Nanobody edits against a Photorhabdus CDI immunity protein

The target was a CDI immunity protein domain-containing protein from Photorhabdus, possibly represented here by a single domain. Its site combined strands, loops and helical residues into a surface rich in acidic and aromatic side chains.

Target sequence: MNKEQISWLMTTKDYLYQDHGRDLYDVIYATLSEDKMSYKLFLKMASEGHGFSPSEGFSYALDQDWDIPEEFNEVTFFLGEYESLSISPNHFVQLMQYITDAYIQAYPNDKASVELYMEQLRERYP

Starting nanobody: QVQLQESGGGLVQAGGSLRLSCVASGRISRKYVTVWFRQAPGKERKFVAAILSKMTNYAESVKGRFTISRDNAKNTVHLQMNSLKPEDTAVYYCHSYRSSLGEHYWGKGTQVTVSS

Modelled complex:
């Protein structure tokens, strides 16, 4: 992966690590650094309730990954041998907004699309 | 007191199949993550597969050969192991957890031996 293309994400690491976002940062970092998908597509998938598995042992799940989406009440991370903490859907949205703000600074031409996806995500997890 | 019990291990020829089961004595819902690990003699424990509800994740070494699944009615998670190789020889452990509740349960393991 090209470190210049993900340097914007790396600026979010300390904040996420301090605010229960370590696992979220790590999943996004793995996704981008291994060229699995763009951040814009990652955010679009999240706005539609779909998690992702960037590598073996690394996954996170959103409501459409549950058998009964209406029972969804926590964002769960799988991190190989690590025991990880779930976060609330509302906190997940707050962390994604923070990350998206950093993305917009790096890619201002994408602002309209990622803001639309963030609005859809907020409506999904109020 | 939830306890997990693995079964279905044994001796099998290379190319053969086994189906492991991890049965919970108490209720383990589709909201729990269940993970299979394996440990060969003298080696560190390794991730094999995980399931949460519809989401699955596999170690690269087992993709296409192993399938993890859950039967909620029986409180059971299965690991179907096909095209077995001698390198798959290990004790297989299941672990179920829901970290938001601080709940973690381990099985005692079941031996899988694949002869050439």
């Amino acid at each position: 992966m090209n470190k210049e293309q993900i340097s914007w994400l790396m600026t979010t690491k300390d904040y996420l690590y301090q605010d229960h976002g370590r696992d979220l940062y790590d999943v996004i970092y793995a996704t981008l650094s291994e060229d699995k998908m763009s951040y814009k597509l990652f955010l679009k998938m999240a706005s539609e309730g779909h998690g992702f598995s960037p590598s073996e042992g690394f996954s996170y799940a959103l409501d459409q990954d549950w058998d009964i989406p209406e029972e969804f009440n926590e964002v769960t991370f799988f991190l190989g041998e690590y025991e990880s903490l779930s976060i609330s859907p509302n906190h997940f949205v707050q962390l994604m907004q923070y990350i998206t703000d950093a993305y917009i600074q790096a890619y201002p031409n994408d602002k309209a699309s990622v803001e639309l996806y963030m609005e859809q995500l907020r409506e999904r997890y109020p | 007191q939830v306890q997990l019990q693995e079964s279905g291990g044994g001796l099998v020829q290379a190319g053969g199949s086994l189906r492991l089961s991890c049965v919970a004595s108490g209720r383990i819902s589709r909201k729990y993550v269940t993970v299979w690990f394996r440990q060969a003699p003298g080696k560190e424990r390794k991730f094999v597969a995980a399931i949460l509800s519809k989401m699955t994740n596999y170690a690269e070494s087992v993709k296409g050969r192993f399938t993890i699944s859950r039967d909620n009615a029986k409180n059971t998670v299965h690991l179907q192991m096909n095209s077995l190789k001698p390198e798959d020889t290990a004790v297989y452990y299941c672990h179920s957890y829901r970290s938001s509740l601080g709940e973690h349960y381990w099985g005692k393991g079941t031996q899988v031996t694949v002869s050439s």

On the target, the site included F78 in a strand, D65 in a helix, and E56, W66, D67, E74 and E83 in loops. Numbering is sequential along each chain and follows no antibody scheme. All structures and binding effects below were predicted by computation, and none was measured. At each step a script edited the parent sequence, the best design so far, and only predicted improvements were carried forward.

1. L52F/S53F/M55Y/H104Y was predicted to improve binding and became the parent sequence. Binder F52 stayed against target T76 and F78, while F53 traded serine's hydrogen bonds to target D67 for packing. Binder Y55 kept target F78 but left G51, Y60, A61 and D65 for S53 and S59, and Y104 preserved the hydrogen bond to target E83. Added aromatic surface may have helped, but no single edit could be credited.

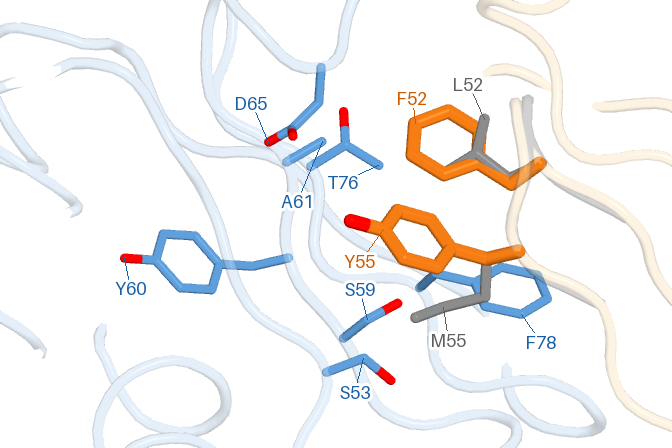
M55Y and L52F near target S59, T76 and F78, with the old binder laid onto the new pose, old side chains in gray, new ones in orange and target residues in blue. Throughout, dashed lines are the polar contacts of just the one model drawn; a bond that most other predictions lack is treated as absent in the text.

2. N57H, in CDR2, was predicted to improve binding and was kept. Like asparagine, histidine lay against target G57, F78 and G80 and hydrogen-bonded to the E81 backbone, but it also reached E56. Its ring probably filled more space without sacrificing the polar bond.

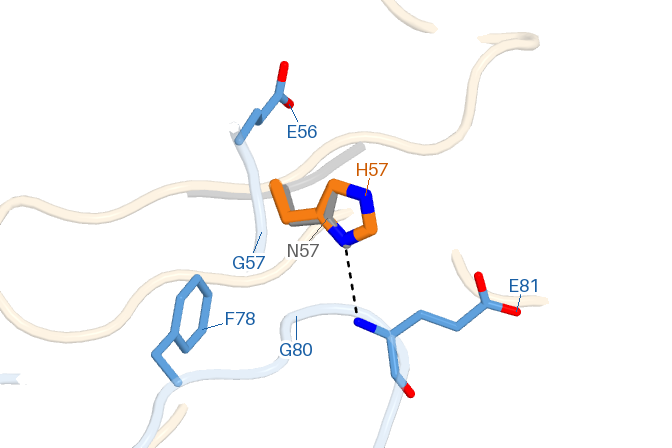
N57H among target E56, G57, F78, G80 and E81.

3. Y97S, in CDR3, was predicted to impair binding severely. Tyrosine had rested on target E83 and S84, hydrogen-bonding to the side chain and backbone of S84. Serine instead met target Y82 and the E83 backbone, and the nanobody shifted, suggesting that the large ring had helped set its orientation.

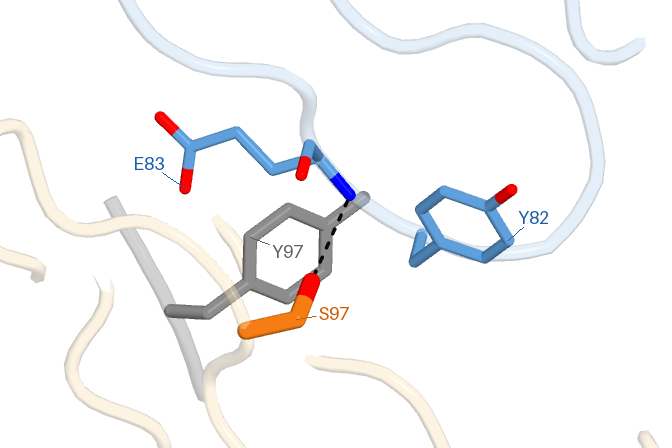
Y97S near target Y82 and E83, with the old binder laid onto the new pose.

4. For H57Y, the prediction was greatly impaired binding. Tyrosine touched the same target residues as histidine but lost the hydrogen bond to the E81 backbone. A ring alone therefore seemed insufficient without a suitably placed donor.

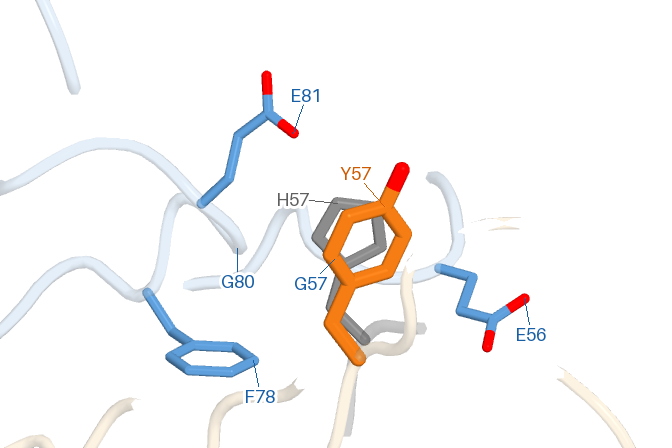
H57Y beside target E56, F78 and E81.

5. Y55L was predicted to impair binding sharply. In the parent sequence, tyrosine contacted target S53, S59 and F78 and hydrogen-bonded to the Y60 backbone. Leucine retained only F78, presumably because it lacked both the reach and the hydroxyl.

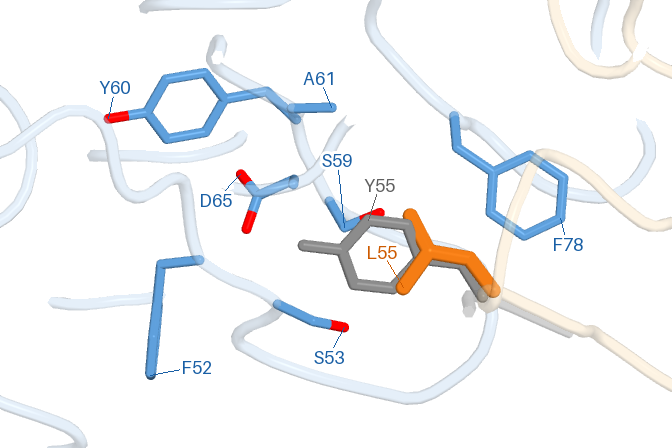
Y55L with target S53, S59, Y60 and F78.

6. Y104F, in CDR3, greatly impaired predicted binding. The ring still lay against target E83, but removing the hydroxyl removed its hydrogen bond, and binder Y97 loosened from target S84. A new bond from binder H95 to E83 apparently did not compensate.

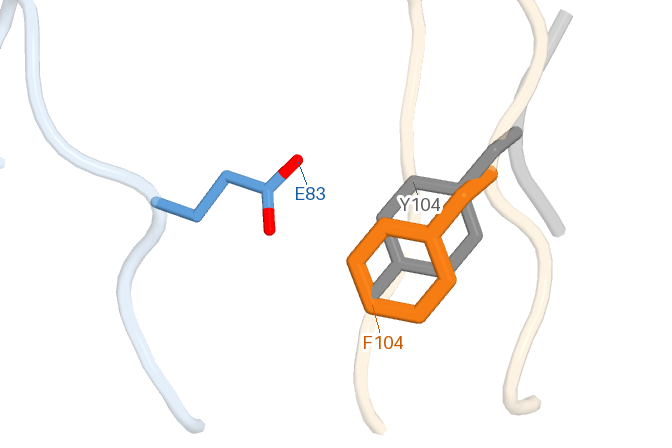
Y104F beside target E83.

7. Together, F53S/K54R/Y55R/H57N were predicted to impair binding heavily. Binder R55 gained a salt bridge to target D65 while position 54 lost its own. Binder S53 no longer reached target D67, and N57 contacted only target G57. Weaker coverage of target F78 and G80 may have contributed, though the edits could not be separated.

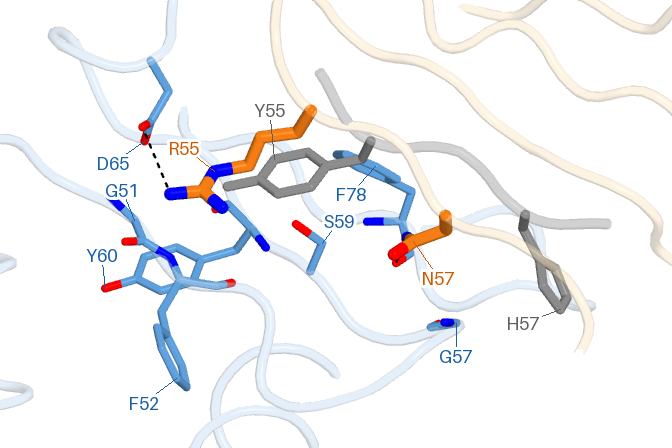
Y55R and H57N near target G51, G57, Y60, D65 and F78.

8. R98N was predicted to impair binding greatly. This CDR3 arginine had formed a salt bridge with target E74 and a hydrogen bond with N73. The variant could not be placed reliably on the target, so lost charge and reach remained only a plausible explanation.

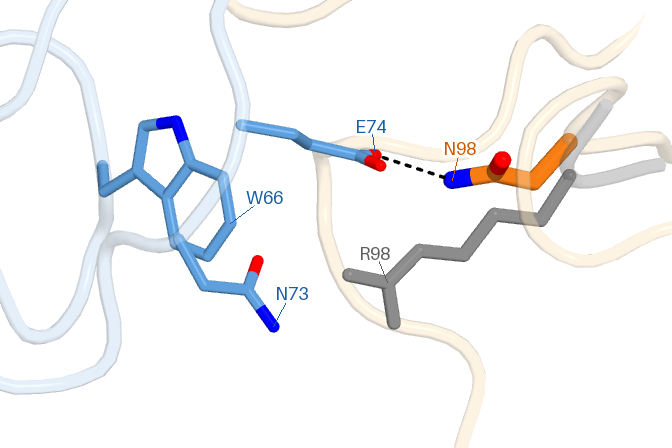
R98N with target W66, N73 and E74.

9. With Y104K, predicted binding was strongly impaired. Lysine made a salt bridge to target E83 in place of tyrosine's packing and hydrogen bond, and binder Y97 lost its bonds to target S84. Alongside Y104F, this suggested that the position needed a ring and a polar group together.

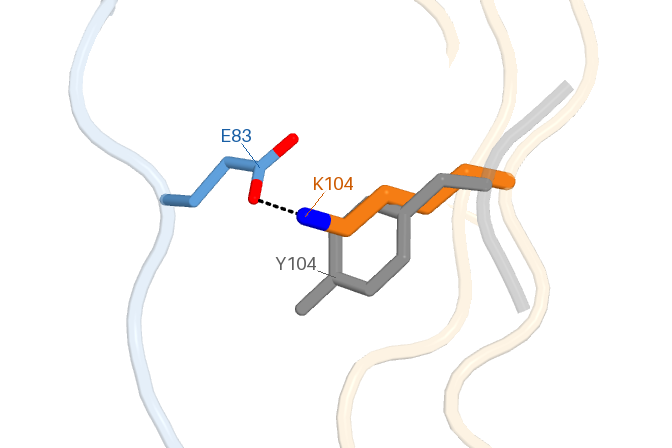
Y104K beside target E83.

10. T56S was predicted to impair binding substantially. Both side chains only grazed target E56, G57 and F78. Elsewhere, binder F53 moved from target D67 toward A61 and D65. The direct contacts did not explain the result, although threonine may have supported the shape of CDR2.

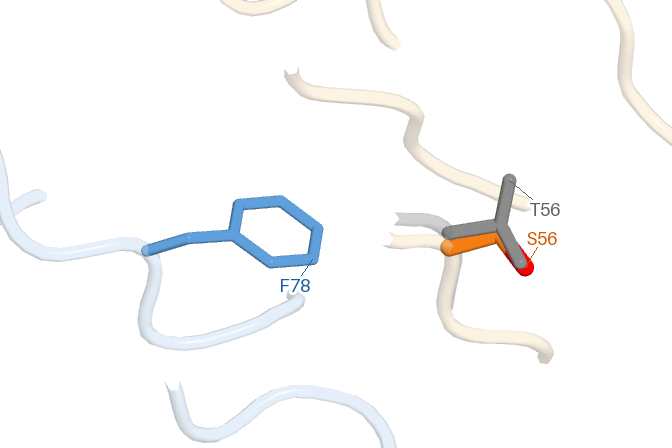
T56S near target F78.

11. V33W, in CDR1, severely impaired predicted binding. Valine had sat against target F78, and no dependable pose emerged with tryptophan. The much larger side chain may not have fitted there.

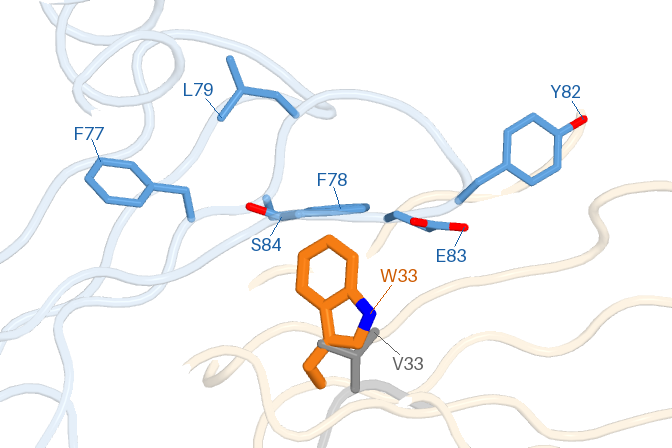
V33W with target F78, L79, Y82 and E83.

12. R30I was predicted to impair binding markedly. Isoleucine still touched target D67, but the bonds from binder K54 to target D65 and from binder N72 to target D67 disappeared. A positive side chain in CDR1 probably suited this acidic stretch better than a hydrophobic one.

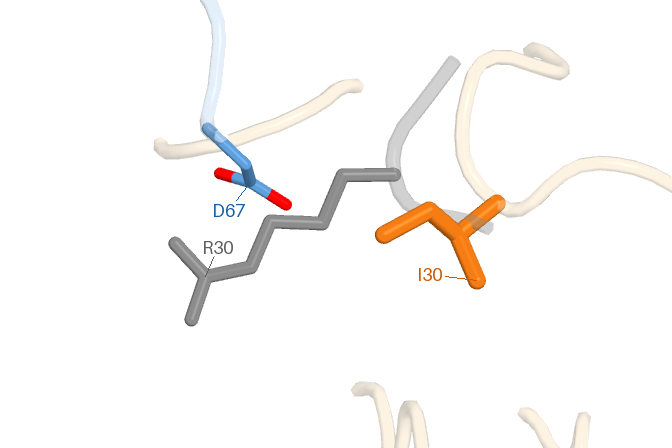
R30I beside target D67.

13. The combination F53S/Y55F/H57N/R98Y was predicted to impair binding greatly. Binder F55 packed more widely but lost the bond to the target Y60 backbone, and Y98 lacked the salt bridge to target E74. Binder S53 left target W66 and D67, while N57 kept only target G57. These losses seemed to outweigh the extra packing, with no single edit identifiable as the cause.

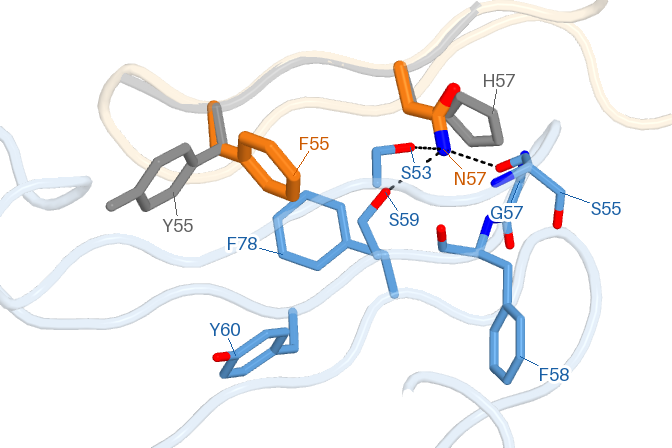
Y55F and H57N near target G57, S59, Y60 and F78, with the old binder laid onto the new pose.

14. F52Y strongly impaired predicted binding. Tyrosine stayed on target T76 and F78 and added a hydrogen bond to T76, but no longer touched A61. Binder Y58 and N72 also lost their bonds to target E56 and D67. Accommodating the hydroxyl may have cost more than its bond returned.

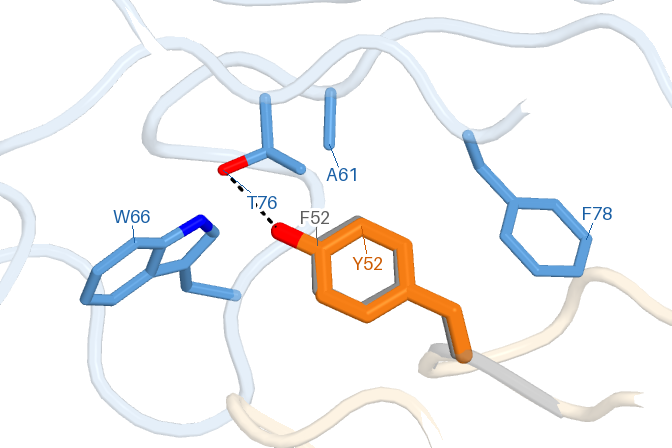
F52Y among target A61, W66, T76 and F78.

15. T56I was predicted to impair binding, though less than T56S. Isoleucine likewise remained at the fringe of target E56, G57 and F78, so direct contacts again explained little. It shares threonine's branched shape, which may have partly preserved the loop.

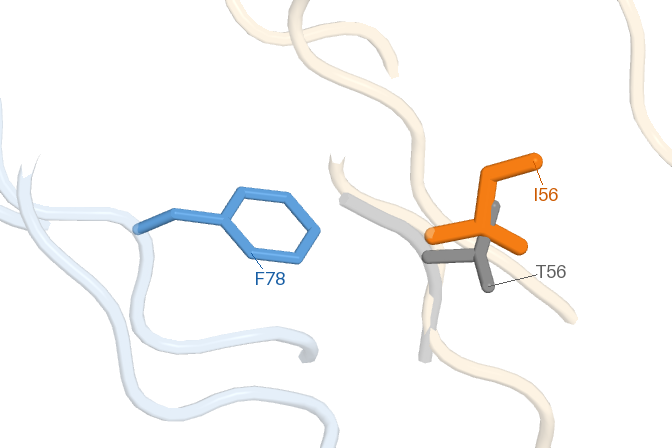
T56I near target F78.

16. Y58H was predicted to improve binding and entered the parent sequence. Tyrosine had bonded to target E56 through its backbone, whereas histidine used its side chain, and binder Y55 gained contact with target A61. A compact hydrogen-bond donor appeared well suited to the glutamate.

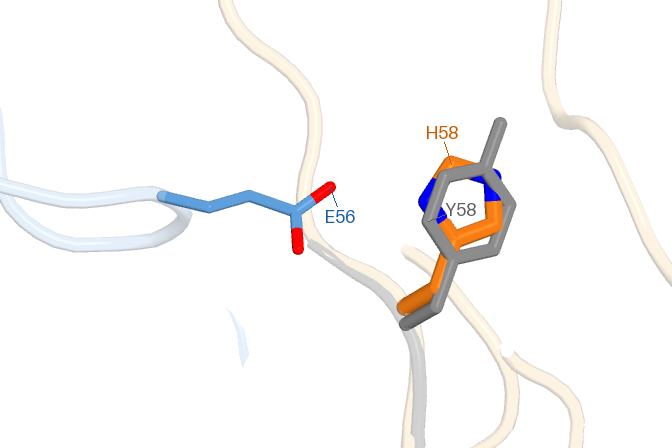
Y58H beside target E56.

17. Predicted binding was impaired by I51Q. Isoleucine had only brushed target F78, and glutamine made no lasting contact. The pose shifted, and binder R30 and K31 lost their salt bridges to target D67 and E71, hinting that the hydrophobic residue had supported CDR2 from within.

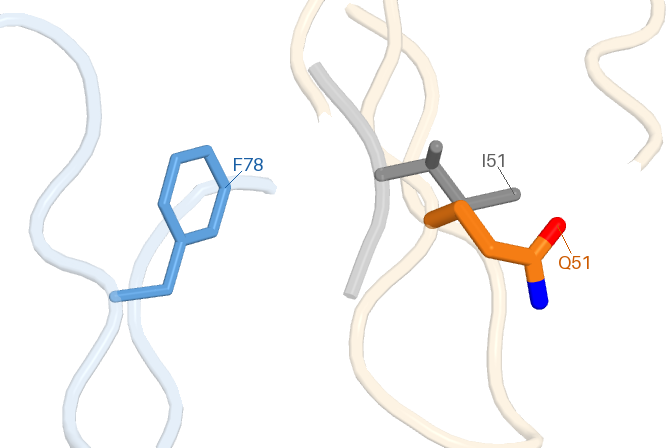
I51Q near target F78.

18. R98K was predicted to impair binding severely. Lysine kept the salt bridge to target E74, added another to E83 and bonded to T76, but lost N73. Charge alone appeared insufficient, and arginine's longer reach and broad guanidinium group probably mattered.

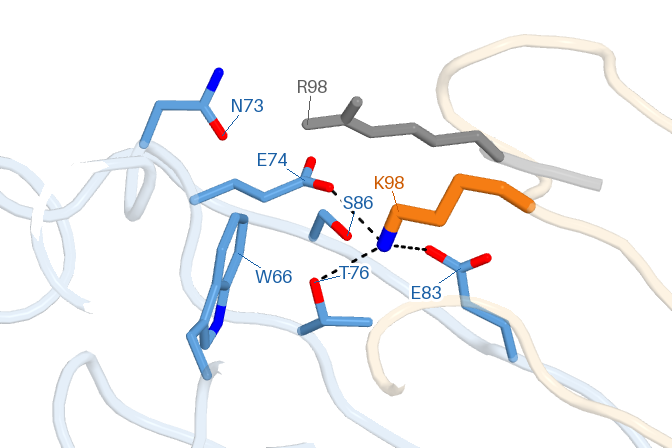
R98K among target N73, E74, T76 and E83.

The best design came from step 16 and carried L52F/S53F/M55Y/N57H/Y58H/H104Y. It was predicted to bind far better than the starting nanobody, with a confidently modelled interface.

Final sequence: QVQLQESGGGLVQAGGSLRLSCVASGRISRKYVTVWFRQAPGKERKFVAAIFFKYTHHAESVKGRFTISRDNAKNTVHLQMNSLKPEDTAVYYCHSYRSSLGEYYWGKGTQVTVSS

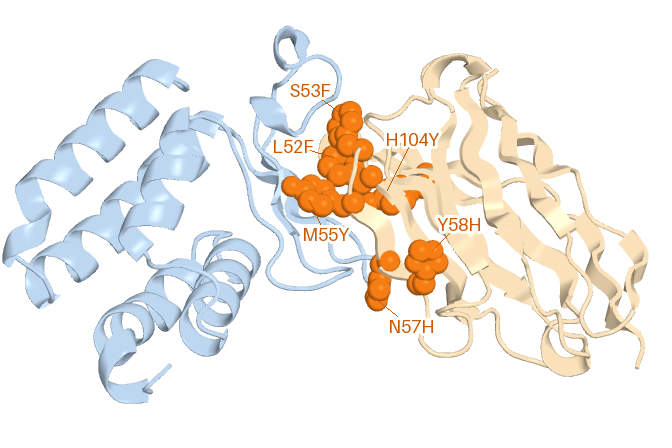
The final complex, with the target in pale blue, the binder in pale orange and side chains that differ from the start as orange spheres.

The predictions favored a binder that surrounded target F78 with small residues at 33 and 50, phenylalanine at 52, and polar rings at 55 and 57 able to bond to the target backbone. Binder F53 covered target W66 and D67, although its effect was never isolated, and histidine at 58 suited target E56. In CDR3, they favored tyrosines at 97 and 104 against target E83 and S84, and arginine at 98 for target N73 and E74. Basic residues at binder 30, 31 and 54 matched target D67, E71 and D65.

The predictions argued against great bulk at binder 33, a hydroxyl at 52, tyrosine at 57, lysine at 98 or 104, and disturbing I51 or T56 despite their slight contact. An added salt bridge or hydrogen bond was no assurance of better predicted binding when established contacts were lost in exchange.